# Mutating a minibinder against a Sphingobacterium protein

The target is a polyketide cyclase / dehydrase and lipid transport protein from Sphingobacterium psychroaquaticum, possibly just one domain of it.

Target sequence: MLLLLSQQESYAQMAAAKKVNWDVEHKVSLNATSGYVWNIIKDDKLSTKASNGFVKSITIDDATMPIDRTVYFADGTKRGERVTQMEDQHKLMVIHVAKESLDPGIDDLEIAIFNQANDADTVTELTWRILIKGDKEAKEKAKAKILTELKQYELGIQKMVPSKSIPAMRMQ

Starting binder: MFRYTKEFKKAVREFLEENGVPSEGFSKLYFGDDDDEDIVVDSMEFYELKQSLIQLLDEKMGDASDLVYRFLRQFIQ

The starting design, a mostly helical 77-residue minibinder, has no reliably predicted position on the target and is the first running best. All structures and binding changes here are computed, not measured.

## K50S

Problem: The K50S variant is predicted to bind better than the running best. Agree or disagree?

Solution: Disagree; it is predicted to bind worse. The binder docks uncertainly with either lysine or serine at this third-helix position, so contacts cannot explain the decline.

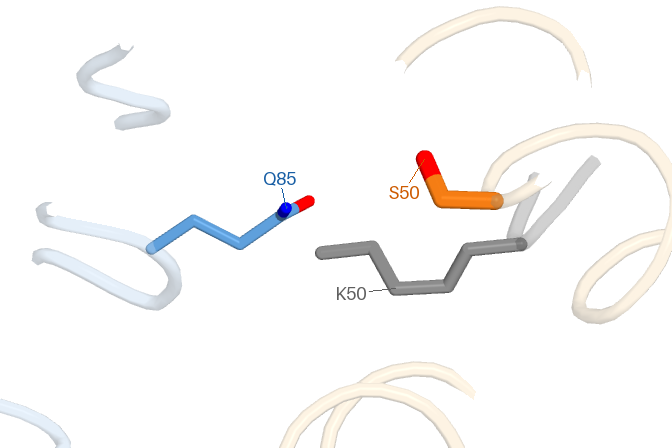
K50S near target Gln85, with the old side chain gray, the new one orange and target residues blue. In every panel, a dashed line is a polar contact in that particular model; some don't hold up in repeat predictions, and the text doesn't count them.

## Y47W

Problem: Is Y47W good or bad for predicted binding?

Solution: Very good, and it becomes the running best. The previously unsettled binder now docks with Trp47, in its third helix, hydrogen bonding to target Glu110 and lying against Ala112, Phe114 and Arg129. The broad indole ring probably anchors it by covering these strand residues while offering an NH to the acid.

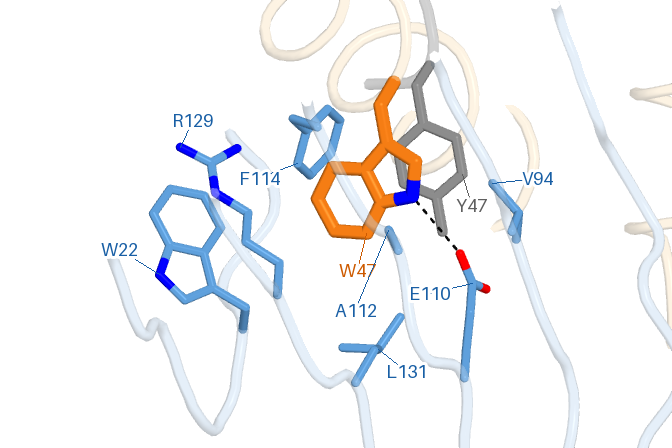
Y47W among target Glu110, Ala112, Phe114 and Arg129.

## E14A

Problem: Before E14A goes on the order sheet, is it expected to hurt binding?

Solution: No, it is predicted to be essentially neutral and is not kept. Neither glutamate nor alanine at this first-helix position makes lasting contact with the target.

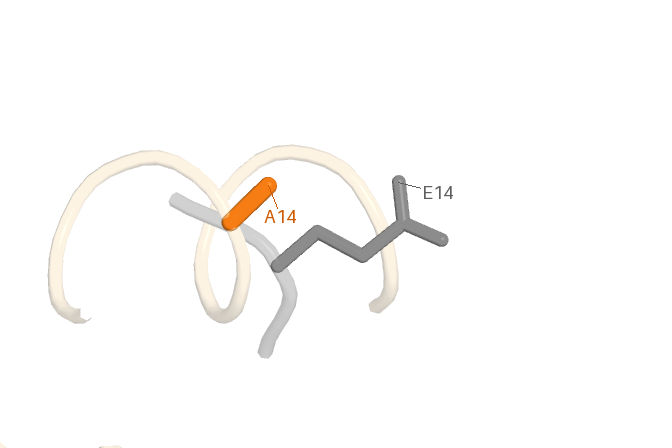
E14A, with no target residue close enough to draw.

## S43D/D58A/I76L

Problem: S43D/D58A/I76L improves on the running best in the model. Agree or disagree?

Solution: Disagree; predicted binding is worse. Binder Asp43 rests on target Phe114, which serine only grazed, and Leu76 stays as peripheral as isoleucine. Ala58, however, gives up the salt bridge to target Lys133. That loss may matter, but the mutations are not tested separately.

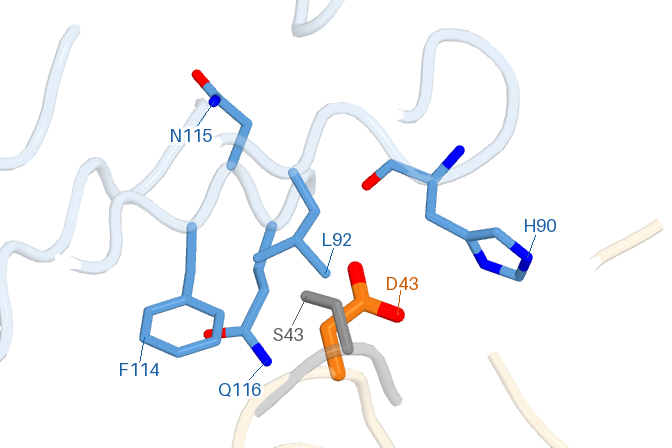
S43D beside target His90, Phe114 and Gln116.

## Y69R

Problem: Is Y69R good or bad for modelled binding?

Solution: Bad. In the binder's fourth helix, Tyr69 lies against target Gln85, whereas Arg69 merely brushes Thr84. In this setting, the flexible arginine apparently fails to replace the ring's packing.

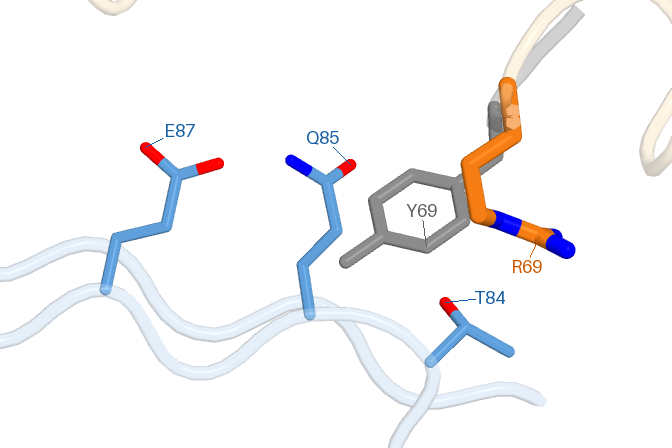
Y69R near target Thr84, Gln85 and Glu87.

## F2Y/S43N/D58E

Problem: Would ordering F2Y/S43N/D58E mean a loss of predicted binding?

Solution: No, it is predicted to help, and becomes the running best. Binder Tyr2 still packs against target His90 and adds a hydrogen bond to Glu87. Binder Asn43, whose amide can donate and accept, hydrogen bonds to target Gln116 and the backbone of His90 and Asn115 while resting on Phe114. Binder Glu58 preserves the salt bridge to target Lys133. The new bonds plausibly help, though no mutation earns sole credit.

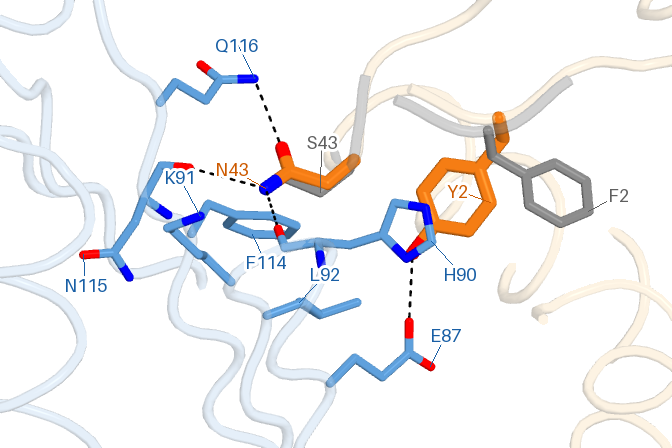
S43N and F2Y with target Glu87, His90, Phe114, Asn115 and Gln116.

## Y2T/Y69W/Q77F

Problem: Y2T/Y69W/Q77F is a better predicted binder than the running best. Agree or disagree?

Solution: Disagree; it is predicted to be far worse. Binder Thr2 loses the bond to target Glu87 and hardly reaches His90, while Asn43 slips from target Phe114 and Gln116. Binder Trp69 covers target Gln85 and Glu87, and Phe77 remains marginal. Loosening around His90 may outweigh the added packing.

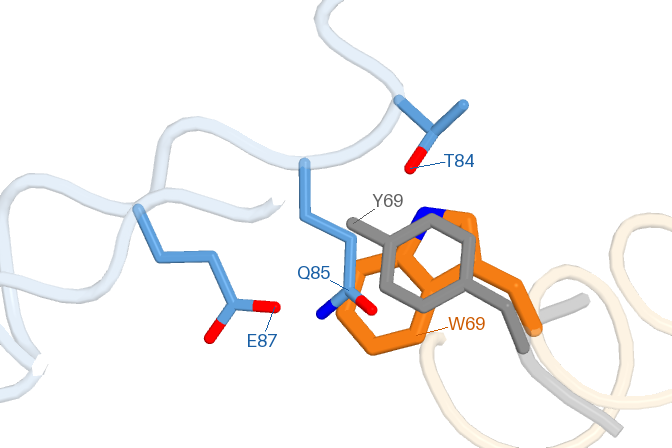
Y69W beside target Thr84, Gln85 and Glu87.

## N43Q/Q51R/Q77F

Problem: Is N43Q/Q51R/Q77F good or bad for predicted binding?

Solution: Very bad. The longer binder Gln43 keeps the backbone bonds but misses target Gln116. Binder Arg51 turns a hydrogen bond with target Glu110 into a salt bridge, but leaves Leu131 and brings positive charge near Lys133, a likely repulsion. Binder Phe77 stays at the fringe.

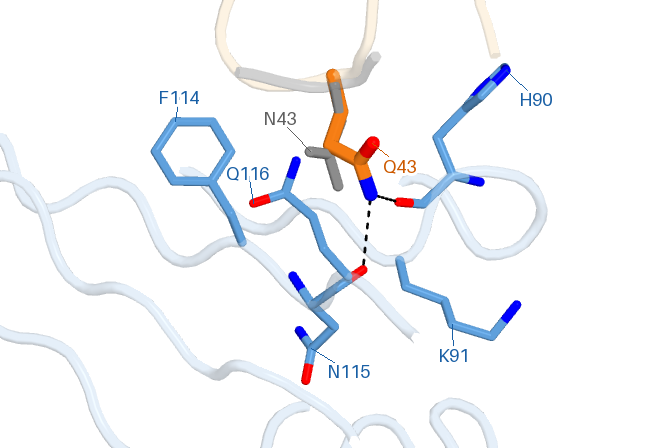
N43Q near target His90, Phe114, Asn115 and Gln116.

## Y2F/W47Y/Y69R

Problem: Before Y2F/W47Y/Y69R is ordered, is it expected to hurt binding?

Solution: Yes, predicted binding suffers greatly. Binder Tyr47 still bonds to target Glu110 but trades Val20 and Arg129 for Trp22 and Val94. Binder Phe2 has no hydroxyl for target Glu87, and Arg69 loses Gln85. Given the earlier gain from Y47W alone, the smaller ring is a likely contributor.

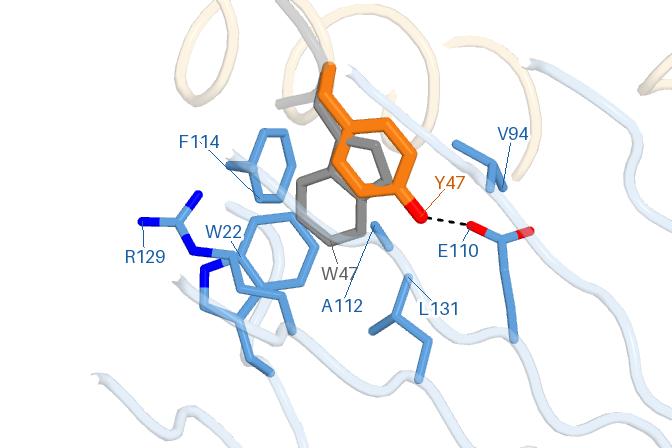
W47Y among target Trp22, Val94, Glu110, Phe114 and Arg129.

## E48D/K50Q/Y69R

Problem: E48D/K50Q/Y69R outperforms the running best in the model. Agree or disagree?

Solution: Agree; it is predicted to bind better and becomes the running best. Binder Asp48 exchanges a salt bridge with target Arg129 for packing on the loop at Lys19 and Val20 and a hydrogen bond to the Val20 backbone. Binder Leu29 and Tyr30 also gain contact with that loop. Binder Gln50 bonds to target Gln85, as lysine did, and Arg69 now packs against Thr84 and Gln85. Since Y69R alone was unfavorable, context seems to matter.

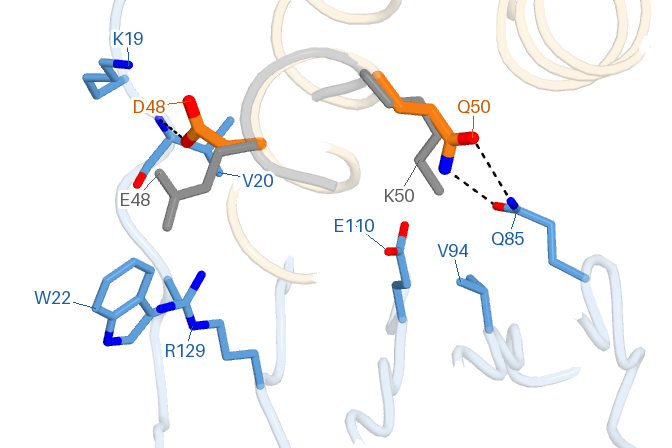
E48D and K50Q with target Lys19, Val20, Gln85 and Arg129.

## S52H

Problem: Is S52H good or bad for computed binding?

Solution: Bad. Binder Ser52 hydrogen bonds to the backbone of target Lys18; histidine bonds to that of Ala15 and Ala16 instead and adds packing. Its bulk may displace the loop, since binder Phe26, Leu29 and Trp47 lose contact with target Ala17, Lys18 and Val20, respectively.

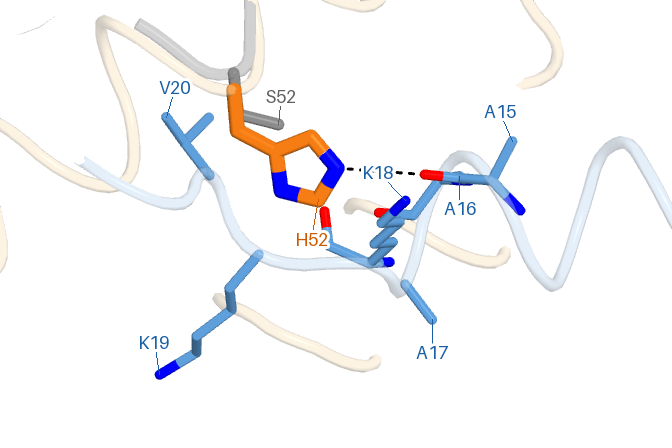
S52H against the target loop from Ala15 to Val20.

## Y2T/P22Y/M44F

Problem: Would ordering Y2T/P22Y/M44F cost any predicted binding?

Solution: Yes, a great deal, and the binder shifts. Binder Tyr22 loses proline's contact with target Met14. Binder Phe44 keeps target Phe114 and Arg129 but loses Gln116 and Thr127, perhaps because a rigid ring cannot adapt as methionine does. Binder Thr2 still meets target His90. The blame cannot be assigned to one mutation.

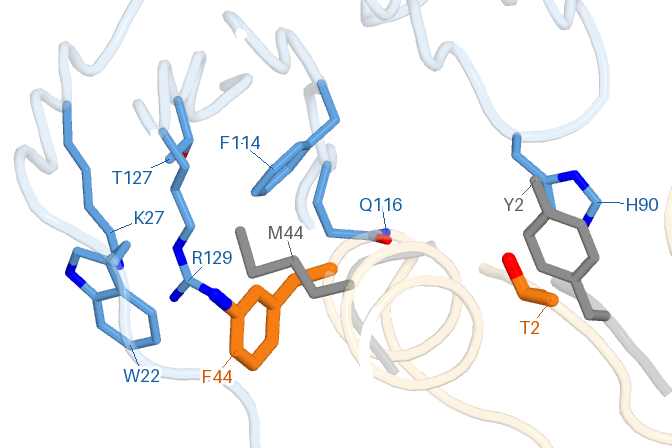
M44F and Y2T with target His90, Phe114, Gln116, Thr127 and Arg129.

## S52I

Problem: S52I is a better predicted binder than the running best. Agree or disagree?

Solution: Disagree; it is predicted to be far worse. Binder Ile52 packs against target Val20 but has no hydroxyl for the Lys18 backbone, and binder Phe26 and Leu29 both lose target Ala17. Together with S52H, this suggests the loop wants a small, polar neighbor.

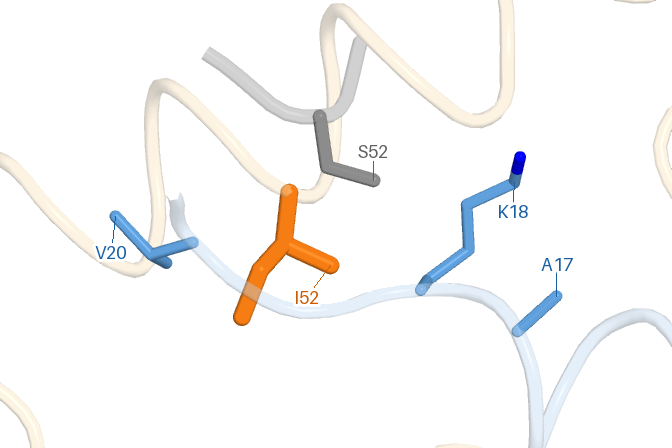
S52I beside target Ala17, Lys18 and Val20.

## F26L/D48I/Q51V

Problem: Is F26L/D48I/Q51V good or bad for modelled binding?

Solution: Very bad, and the binder docks differently. Binder Leu26 loses target Ala17, and Ile48 leaves the loop for target Gln85, Leu92 and Val94. Binder Val51 meets target Gln85 instead of Val20, Glu110 and Leu131. The polar groups removed probably helped fix the orientation.

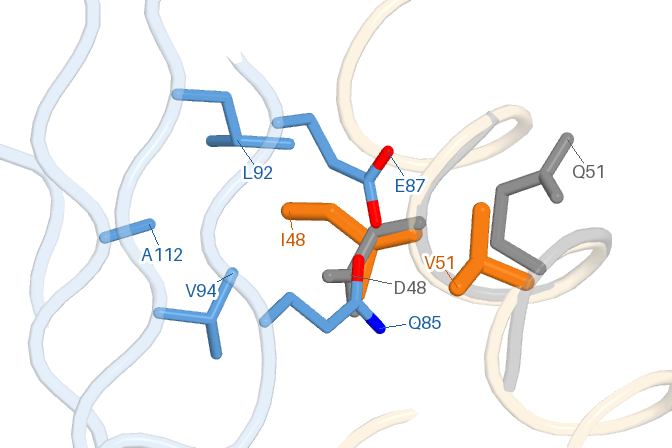
D48I and Q51V near target Gln85, Leu92 and Val94, with the old binder laid onto the new pose.

## D48E

Problem: Before D48E joins the order sheet, is it expected to hurt binding?

Solution: No, it is predicted to be essentially neutral and is not kept. Binder Glu48 gives up target Lys19 and Val20 but packs against Trp22 and regains the Arg129 salt bridge. These alternatives seem to balance, so E48D alone is unlikely to explain the earlier gain.

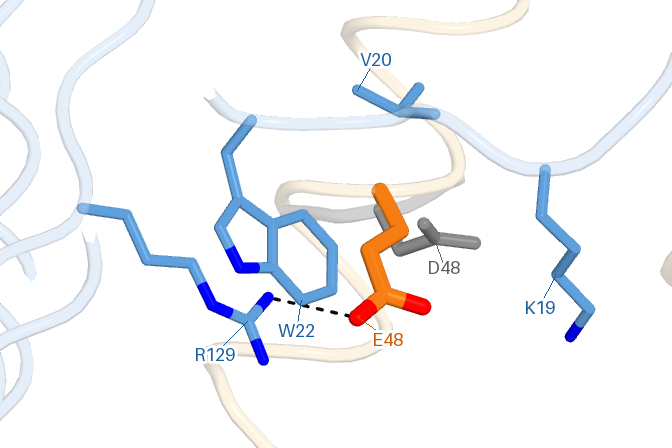
D48E among target Lys19, Val20, Trp22 and Arg129.

## D48I/Q51M/R69K

Problem: D48I/Q51M/R69K beats the running best in the model. Agree or disagree?

Solution: Disagree; predicted binding is far worse, with a different docking arrangement. Binder Ile48 moves to target Trp22, Leu92 and Val94, Met51 abandons target Glu110 for Gln85, and Lys69 loses steady contact. Again, nonpolar side chains at both 48 and 51 appear unable to hold the original orientation.

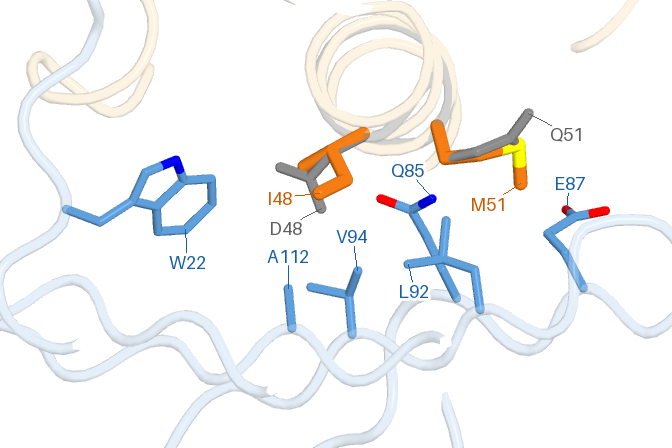
D48I and Q51M near target Trp22, Gln85, Leu92 and Val94, with the old binder laid onto the new pose.

## What this target wants

The overall best design carries F2Y/S43N/Y47W/E48D/K50Q/D58E/Y69R. It is predicted to bind far better than the start, with a confidently modelled interface.

Final binder: MYRYTKEFKKAVREFLEENGVPSEGFSKLYFGDDDDEDIVVDNMEFWDLQQSLIQLLEEKMGDASDLVRRFLRQFIQ

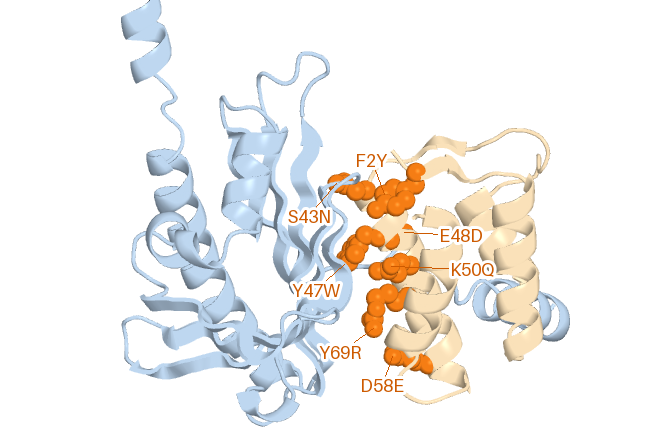
The final complex, with the target pale blue, the binder pale orange and side chains that differ from the start as orange spheres.

The predictions favor an interface built on the binder's third helix. The clearest preferences are tryptophan at binder position 47, covering target Ala112 and Phe114 and bonding to Glu110, and small, polar serine at 52, against the Lys18 backbone. Either aspartate or glutamate serves at 48.

Evidence from combined mutations also favors, on the binder, Asn43 for the target backbone and Gln116, flexible Met44 beside target Phe114, neutral Gln51 for target Glu110, an acid at 58 for target Lys133, and an aromatic ring at 2 against target His90. Binder Phe26, Leu29 and Tyr30 line the target loop from Ala17 to Lys19, while Gln50 and Arg69 meet target Gln85, the arginine proving acceptable only in context.

The predictions argue against bulk at binder position 52, a smaller ring at 47, positive charge near target Lys133, and nonpolar replacements at 48 and 51 together.